# Design review: a helical minibinder against a cyanobacterial cyclase-domain protein

The target is an adenylate/guanylate cyclase domain-containing protein from Cyanophyceae: MILAIDLPFQIIIIYLKKRLKNGEKNIAEQVSNVTVLFSDLHHFTQLYQSMSAQEVVAVLNEMVTAFDEMAEKYGIDKIKTIGDGYMAACGLSVPRLDREKRMVEFAVEMLAFVRRFSYEKGLHLDLRIGINSGDVVAGIMGKNKMLYDVWGDTVNIANQLRSACPPGAIMVSQNICDRLQDLYEFEPIGEIQEPGKQKLLAWQLRSTQQPVNATATKEWKSEK

The starting binder is a 63-residue minibinder: SNEKFWKALEENWPIIELFFSLYEFIIEFIEKYKDDPEKSEKAKKFLADVEKLFIEFLEKNFQ

In silico complex, binder last:
């Protein structure tokens, strides 16, 4: 966790020191077959230009609370919030054969929620979502799993997909596409590459394709 | 007490993490737009308001 220099320094240090004083060591383990999701908010800067700090915090808290409830519903491990983003993993705490399907279902519900939530609040927010599967290194930093984190190439690829993702869309790696092509249609995007990063093949979930289950009726097609 | 502090921290961690995440986002925005006084000064004022709100939250929930 990176702390900004303008926050009341003593308050942050007191809370972090208490969490670290319990003496538990971070345990880093390699975990196979984990699906990782990153998201962030499109137009988040417009929130604080037109709203008070109290209003912005309330909006974000309501949204993250909803994401946490959805994650629990789909058996997804919340990892952390990062700036205006959300990071989650499936198959981390409990191995799951259907981890990719669960994560895409979660992502679809997140998009639908944010669009409905944004409309009801008179806001112009939308999500960008990147998803990838692979092996990760996982660790618990501090006591009681308050700083559960994952890292490695699998995580970096999911973040690259999020960074390249247009608003209101879900971009996935080749391995997600290969696993789920019988349930969803994916549009090929082709190679994407950030400066200094590896090239990767990306696919975008077509907004008109859904599994035949309860989440299909909550999703609207992604329009401007 | 130490035990009461940890319980309060665990119960409030989601909102505390949100404050940290928001603060980090605004700091990065200020740096990105340091050559645009209208945007950067407005963001600095907003950050001060977030800091005030966070302090008030801590005083209410950890006293």
């Amino acid at each position: 966790m990176i702390l900004a220099i303008d926050l009341p320094f003593q308050i942050i240090i007191i809370y972090l020191k208490k969490r670290l004083k319990n003496g538990e060591k971070n345990i880093a383990e390699q975990v196979s077959n984990v699906t990782v999701l990153f998201s962030d908010l499109h137009h988040f800067t417009q929130l604080y230009q037109s709203m008070s700090a109290q209003e912005v915090v309330a909006v974000l808290n309501e949204m993250v609370t909803a994401f946490d409830e959805m994650a629990e519903k789909y058996g997804i491990d919340k990892i952390k919030t990062i700036g205006d983003g959300y990071m989650a993993a499936c198959g981390l705490s409990v191995p799951r054969l259907d981890r990719e399907k669960r994560m895409v279902e979660f992502a679809v519900e997140m998009l639908a929620f944010v669009r409905r939530f944004s409309y009801e609040k008179g806001l112009h927010l939308d999500l960008r979502i990147g998803i990838n599967s692979g092996d990760v290194v996982a660790g618990i930093m501090g006591k009681n799993k308050m700083l559960y984190d994952v890292w490695g190439d699998t995580v970096n690829i999911a973040n690259q997909l999020r960074s390249a993702c247009p608003p209101g869309a879900i971009m996935v790696s080749q391995n997600i596409c290969d696993r789920l092509q019988d349930l969803y249609e994916f549009e090929p995007i082709g190679e994407i590459q950030e400066p200094g990063k590896q090239k990767l093949l990306a696919w975008q979930l077509r907004s008109t394709q859904q599994p035949v289950n309860a989440t299909a009726t909550k999703e609207w097609k992604s329009e401007k | 007490s130490n035990e009461k502090f940890w319980k309060a921290l665990e119960e409030n961690w989601p909102i505390i993490e949100l404050f940290f995440s928001l603060y980090e986002f605004i700091i990065e925005f200020i740096e990105k737009y340091k050559d645009d006084p209208e945007k950067s000064e407005k963001a600095k004022k907003f950050l001060a308001d977030v800091e005030k709100l966070f302090i008030e939250f801590l005083e209410k929930n950890f006293q």

Structures and binding outcomes alike come from computation; none has been measured.

## Trial 1: positions 18, 25 and 29

Under L to I at position 18, F to W at position 25 and F to Y at position 29, the interface with the target is predicted to become much stronger. All three residues sit on the binder's helix 1. W25 keeps F25's neighbors on the target (F44, T45, G83 and D84) and adds Y48. I18 stays against L60 and N61 and gains V64, while Y29 keeps T45 and Y48. The wider aromatic face of W probably helps, though the swaps arrive together and the pose shifts. All three carry forward into the new baseline.

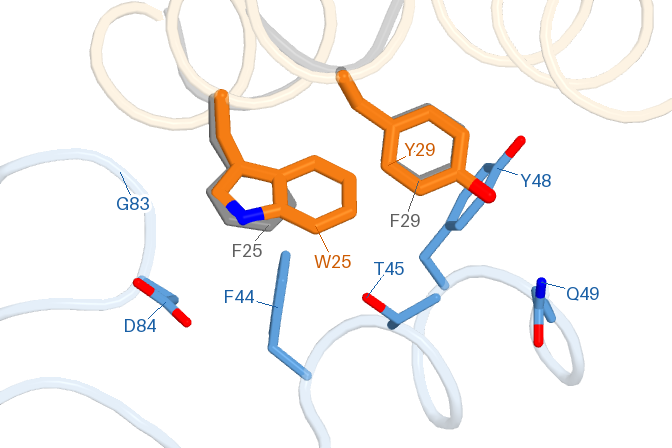
Swaps F25W and F29Y beside target residues F44, T45, Y48, Q49, G83 and D84, with the old side chains gray, the new ones orange and the target blue. In every panel, a dashed line is a polar contact in that particular model; the text goes by what most predictions agree on, which may be fewer bonds.

## Trial 2: positions 14, 24 and 42

The predicted verdict on P to Q at position 14, E to D at position 24 and K to P at position 42 is essentially unchanged binding. On helix 1, P14 has no steady target contact, whereas Q14 hydrogen-bonds to target N61 and T65 and touches V64. D24 reaches nothing, as E24 did. On helix 2, P42 rests on Q49 but gives up K42's side-chain hydrogen bond to that residue's backbone. E17 also loses its contacts with K80 and T81, so gains and losses may roughly cancel. The baseline stays.

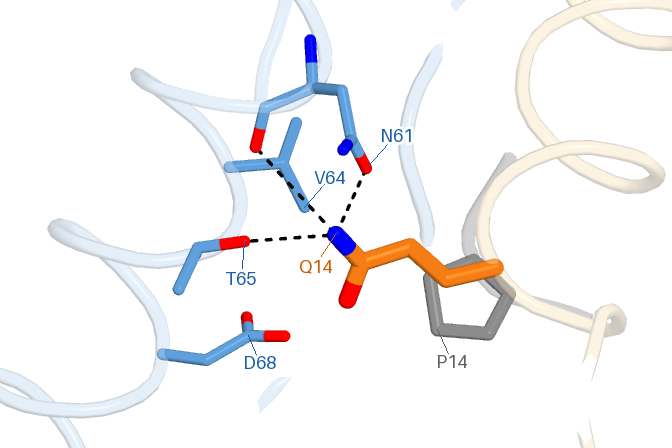
Swap P14Q beside target residues N61, V64, T65 and D68.

## Trial 3: positions 17, 29 and 53

Provided E to N at position 17, Y to A at position 29 and L to F at position 53 are present, the binder's hold on the target is predicted to loosen greatly. In the baseline, E17 forms a salt bridge with target K78 and hydrogen-bonds to T81; N17 keeps only a hydrogen bond to T81. A29 loses Y29's contacts with T45 and Y48. On helix 2, F53 keeps L53's neighbors A53, Q54 and V57. A likely factor is that N, being neutral, cannot pair with K78's charge, but no swap is tested alone. The baseline stays.

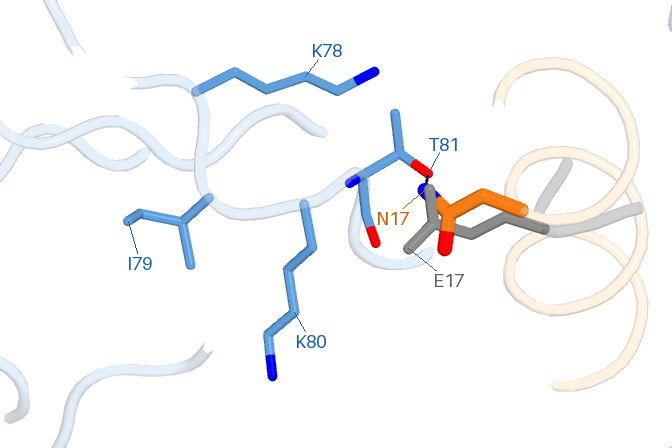
Swap E17N beside target residues K78, I79, K80 and T81.

## Trial 4: positions 33, 46 and 63

If Y to L at position 33, F to Y at position 46 and Q to D at position 63 are introduced, the predicted verdict for binding is little or no change. Positions 33 and 63 have no steady target contact before or after. On helix 2, F46 lies against target Y48, A53 and V56. Y46 keeps the first two, trades V56 for S52, and its side chain hydrogen-bonds to the backbone of M51, S52 and A53. Y is still aromatic, and its new polar contacts may offset the lost one. The baseline stays.

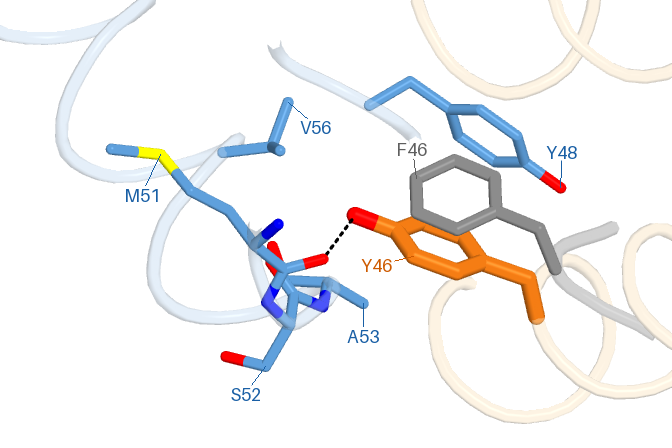
Swap F46Y beside target residues Y48, M51, S52, A53 and V56.

## Trial 5: positions 2, 25 and 42

Mutant N to D at position 2, W to F at position 25 and K to P at position 42; target binding is predicted to be diminished. Position 2 contacts nothing steadily in either form. F25 keeps target F44, T45 and D84 but drops Y48 and G83. P42 loses K42's hydrogen bond to the backbone of Q49 and, unlike in trial 2, finds no steady contact to replace it. The smaller ring at position 25 is a plausible cause, since it covers less of the target, but the trial doesn't isolate it. The baseline stays.

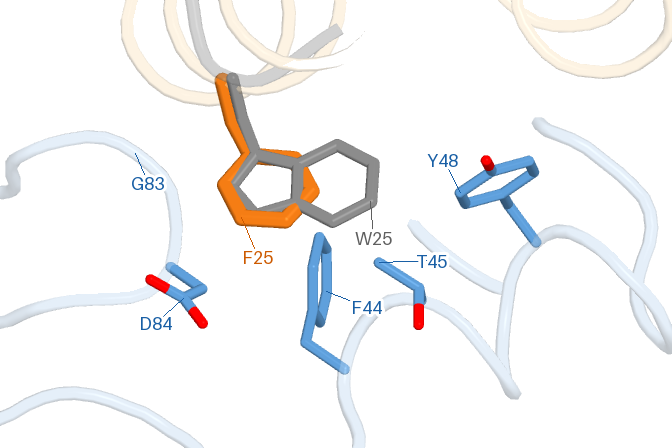
Swap W25F beside target residues F44, T45, Y48, G83 and D84.

## Trial 6: positions 2, 42 and 50

Under N to L at position 2, K to T at position 42 and V to R at position 50, the interface with the target is predicted to become much weaker. The model settles on no dependable placement for this variant, so its new contacts cannot be read. In the baseline, N2 touches nothing steadily, K42 hydrogen-bonds to the backbone of target Q49, and V50 on helix 2 lies lightly against A53. R is large and charged where V is small and greasy, which may make position 50 the main trouble. The baseline stays.

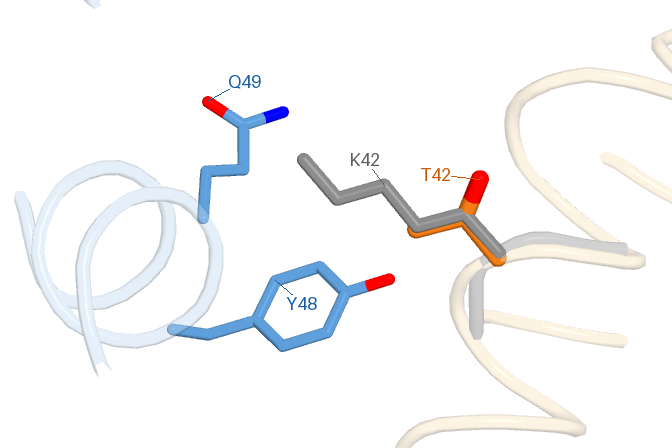
Swap K42T beside target residues Y48 and Q49, laid onto the earlier design's pose.

## Trial 7: positions 5, 17 and 20

The predicted verdict on F to K at position 5, E to D at position 17 and F to K at position 20 is essentially unchanged binding. All three lie on helix 1. D17 keeps the salt bridge with target K78 and the hydrogen bonding to T81, though it no longer rests against K80. K20 gives up F20's contacts with L16 and K17 for a faint one with F9, and K5 only grazes Y15. The acid retained at position 17 may be what steadies this variant. The baseline stays.

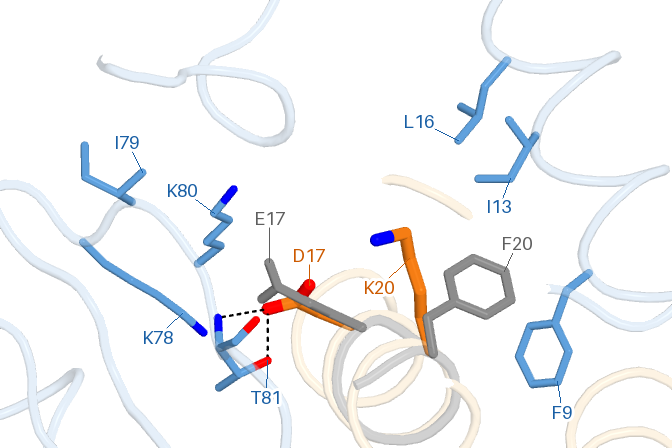
Swaps E17D and F20K beside target residues F9, I13, L16, K78, I79, K80 and T81.

## Trial 8: positions 19, 20 and 63

Provided F to A at position 19, F to Q at position 20 and Q to N at position 63 are present, the binder's hold on the target is predicted to loosen. F19 sits against target V57; A19 leaves it and meets F9 instead. Q20 swaps L16 and K17 for I13, and position 63, in the terminal loop, touches nothing steadily either way. The pose shifts, bringing L9, W13 and I18's neighborhood into a new arrangement. Shrinking F19 to A probably costs greasy contact, yet position 20 changes with it. The baseline stays.

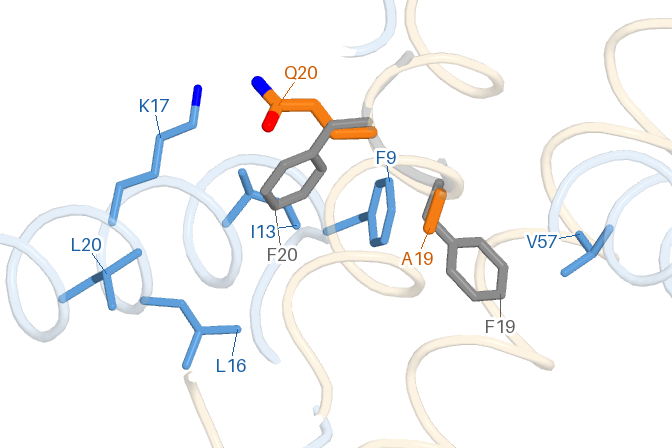
Swaps F20Q and F19A beside target residues F9, I13, L16, K17, L20 and V57.

## Trial 9: positions 1, 15 and 53

If S to M at position 1, I to S at position 15 and L to E at position 53 are introduced, the predicted verdict for binding is impairment. M1 gains a contact with target I11. On helix 1, I15 rests on N61, which S15 only grazes. On helix 2, E53 keeps A53 and Q54 but loses V57. Two greasy side chains give way to polar ones, a likely reason for the loss, though the pose also shifts and the swaps are not separated. The baseline stays.

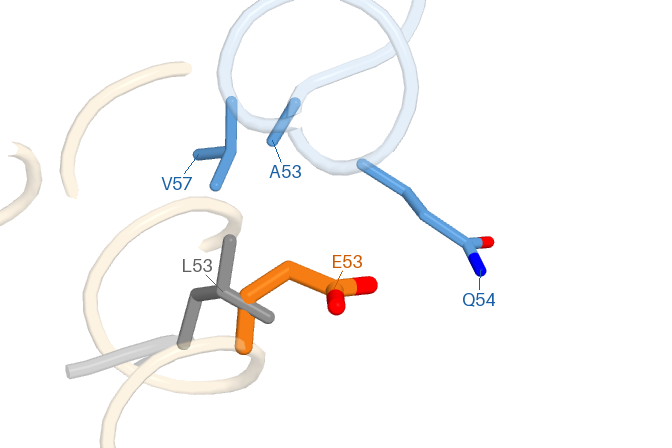
Swap L53E beside target residues A53, Q54 and V57.

## Trial 10: positions 9, 42 and 43

Mutant L to A at position 9, K to L at position 42 and A to G at position 43; target binding is predicted to be diminished. A9 keeps only a light touch on target L16, losing I12. L42 lies against Y48 and Q49 but cannot make K42's hydrogen bond to the backbone of Q49. A43's own backbone hydrogen-bonds to Y48, and G43 loses that contact. Glycine tends to loosen a helix, which may contribute here, but the three swaps cannot be told apart. The baseline stays.

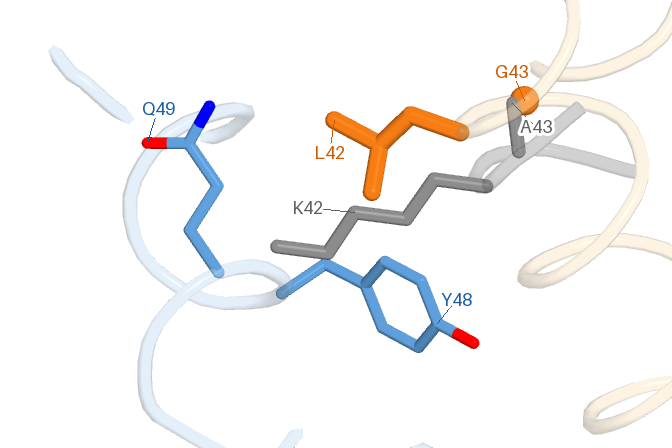
Swaps K42L and A43G beside target residues Y48 and Q49.

## Trial 11: positions 20, 24 and 42

Under F to M at position 20, E to D at position 24 and K to P at position 42, the interface with the target is predicted to become stronger. M20 keeps F20's contacts with target L16 and K17 and adds I13. D24 now forms a salt bridge with K17, where E24 reached nothing. P42 rests on Q49 without K42's hydrogen bond. The pose shifts, and N2 gains a hydrogen bond to R19. The new pairing of opposite charges at D24 and K17 may help, but no swap is isolated. All three join the baseline.

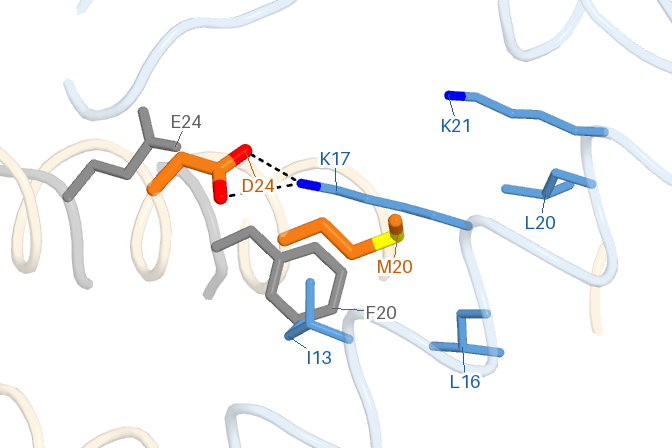
Swaps F20M and E24D beside target residues I13, L16, K17, L20 and K21.

## Trial 12: positions 17, 54 and 58

The predicted verdict on E to A at position 17, F to Y at position 54 and L to V at position 58 is reduced binding. A17 abandons target K78, K80 and T81, leaving a faint touch on Y15. On helix 2, Y54 loses F9 and L16, keeps I12, and its side chain hydrogen-bonds to the backbone of P8. V58 trades L3 and I12 for L7, P8 and I11. A has no charge to pair with K78, a likely part of the loss, though the pose shifts too. The baseline stays.

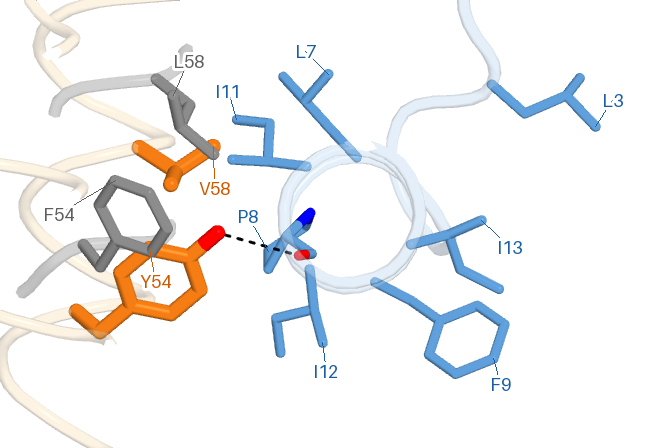
Swaps F54Y and L58V beside target residues L3, L7, P8, F9, I11, I12 and I13.

## Trial 13: positions 17, 22 and 63

Provided E to D at position 17, L to E at position 22 and Q to L at position 63 are present, the binder's hold on the target is predicted to loosen greatly. The variant has no reliable modelled placement, so only the old contacts can be described. L22, on helix 1, lies against target F44, L60 and G83; E17 pairs with K78; Q63 touches nothing steadily. Putting a charge at L22's greasy site is the likeliest fault, since E17D also appears in trial 7 without clear harm. The baseline stays.

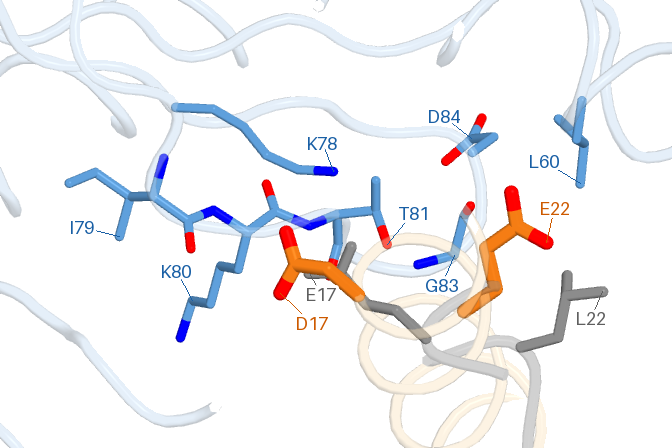
Swaps L22E and E17D beside target residues L60, K78, I79, K80, T81, G83 and D84, laid onto the earlier design's pose.

## Trial 14: positions 23, 25 and 55

If Y to I at position 23, W to F at position 25 and I to A at position 55 are introduced, the predicted verdict for binding is severe impairment. I23 loses Y23's contacts with target F9, Q10 and I13. F25 keeps F44 and G83 and gains T45, but drops Y48. On helix 2, A55 no longer reaches I5 and I12. The pose shifts, and N2's hydrogen bond to R19 goes as well. Each new side chain is smaller, so lost greasy contact is a reasonable inference. The baseline stays.

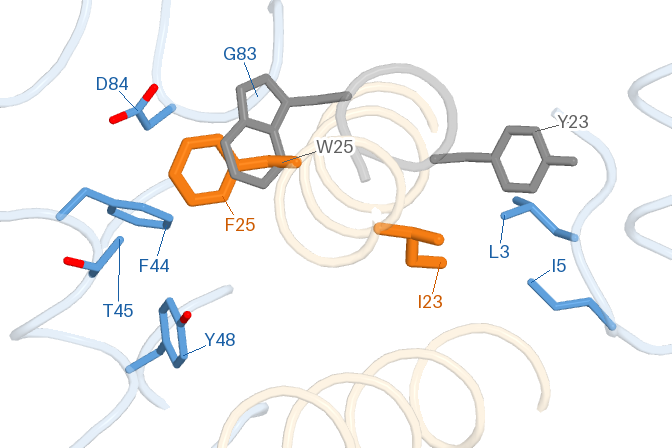
Swaps W25F and Y23I beside target residues L3, I5, F44, T45, Y48, G83 and D84.

## Trial 15: positions 2, 6 and 23

Mutant N to D at position 2, W to E at position 6 and Y to I at position 23; target binding is predicted to be preserved, with little or no change. D2 loses N2's hydrogen bond to target R19, E6 loses W6's contacts with R19, L20 and K143, and I23 again leaves F9, Q10 and I13. F5 and L9 lose contacts too as the pose shifts. The contacts alone would suggest a weaker binder, and they do not explain this result. The baseline stays.

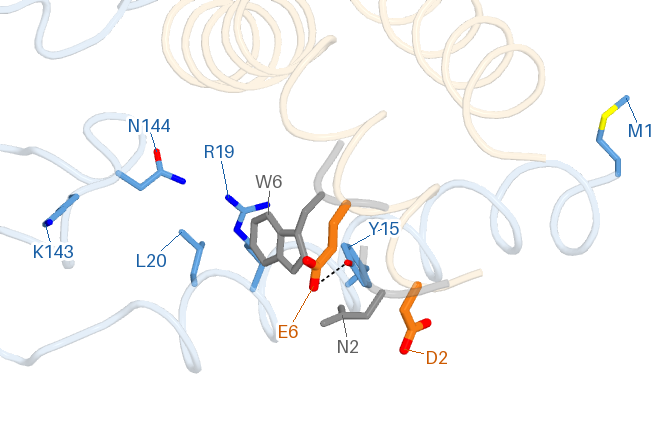
Swaps W6E and N2D beside target residues M1, Y15, R19, L20, K143 and N144.

## Trial 16: positions 5, 46 and 47

Under F to P at position 5, F to V at position 46 and L to W at position 47, the interface with the target is predicted to become much weaker. No trustworthy pose emerges, so the new contacts stay unknown. In the baseline, F5 meets target L16 and R19, F46 fits among F44, Y48, A53 and V56, and L47 touches F9. V is much smaller than F and not aromatic, which may matter at position 46, where Y is tolerated in trial 4. The baseline stays.

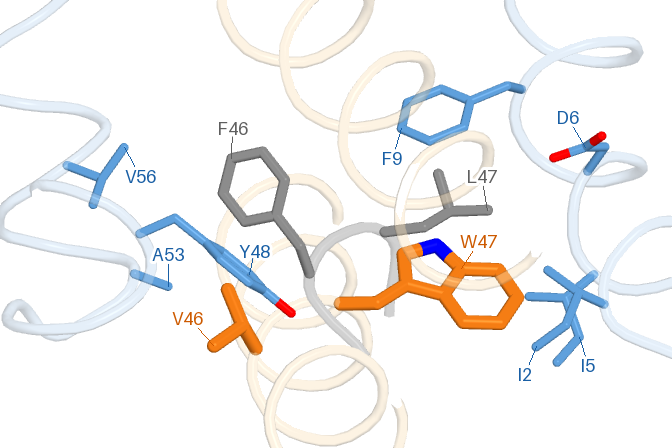
Swaps F46V and L47W beside target residues I2, I5, D6, F9, Y48, A53 and V56.

## Trial 17: positions 13, 18 and 23

The predicted verdict on W to L at position 13, I to R at position 18 and Y to W at position 23 is strongly reduced binding. L13 loses target L20 and M146, grazing Y15 and R19 instead. R18 keeps L60 and V64 and hydrogen-bonds to T81, but brings its positive charge close to K78. W23 has no steady contact where Y23 had three. Repulsion between R18 and K78 is a likely contributor, though the pose shifts and the swaps come together. The baseline stays.

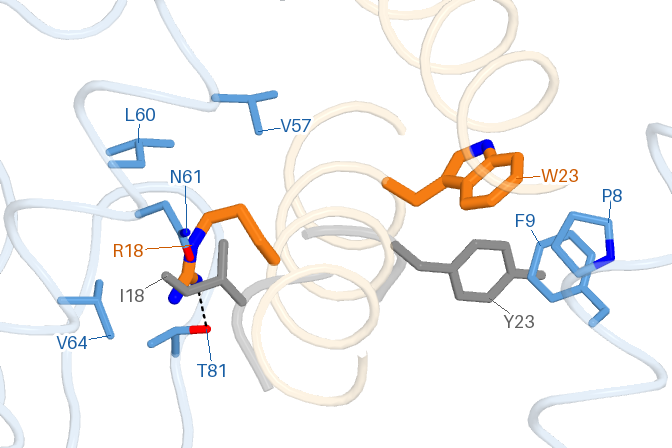
Swaps I18R and Y23W beside target residues P8, F9, V57, L60, N61, V64 and T81.

## The best design

The best design is the one from trial 11, predicted to bind far better than the start. It carries I18, M20, D24, W25, Y29 and P42: SNEKFWKALEENWPIIEIFMSLYDWIIEYIEKYKDDPEKSEPAKKFLADVEKLFIEFLEKNFQ

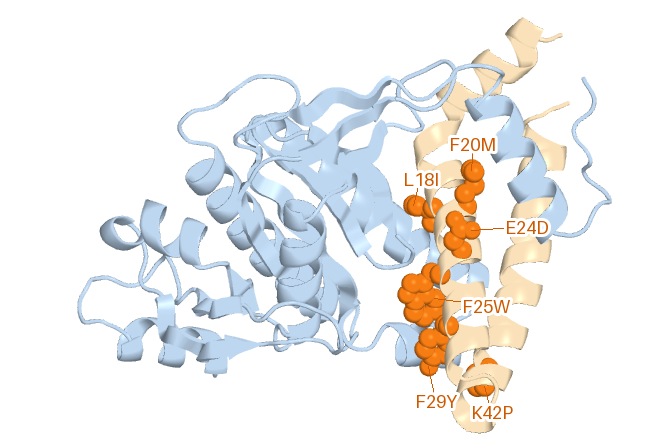
The whole final complex, with the target pale blue, the binder pale orange and the side chains that differ from the start shown as orange spheres.

## What this target wants from a binder

The predictions favor a mostly greasy helix 1 with acids placed to meet the target's lysines. Position 17 looks best as an acid facing K78: the variants with N or A fall, while D holds in one combination and fails in another beside L22E. D24 facing K17 appears in the best design, but the same swap makes no such contact in trial 2.

Position 25 favors W against F44, Y48 and G83; both returns to F accompany losses. Positions 18 and 22 seem to want greasy side chains near L60, and charge at either coincides with a steep drop. Position 20 is more forgiving, with M in the best design and K tolerated.

On helix 2, position 46 favors an aromatic side chain beside Y48 and A53, with F or Y both acceptable. Positions 50, 53 and 55 look safest left greasy, though no trial isolates them. K42's hydrogen bond appears dispensable, since P42 is in the best design. W6 and Y23 also seem less essential than their contacts imply, because trial 15 replaces both at little predicted cost.

What the predictions advise against is positive charge near K78, charge in the greasy patches, and trimming several large side chains at once. Because every trial combines three swaps, testing these positions singly would be the most useful next step.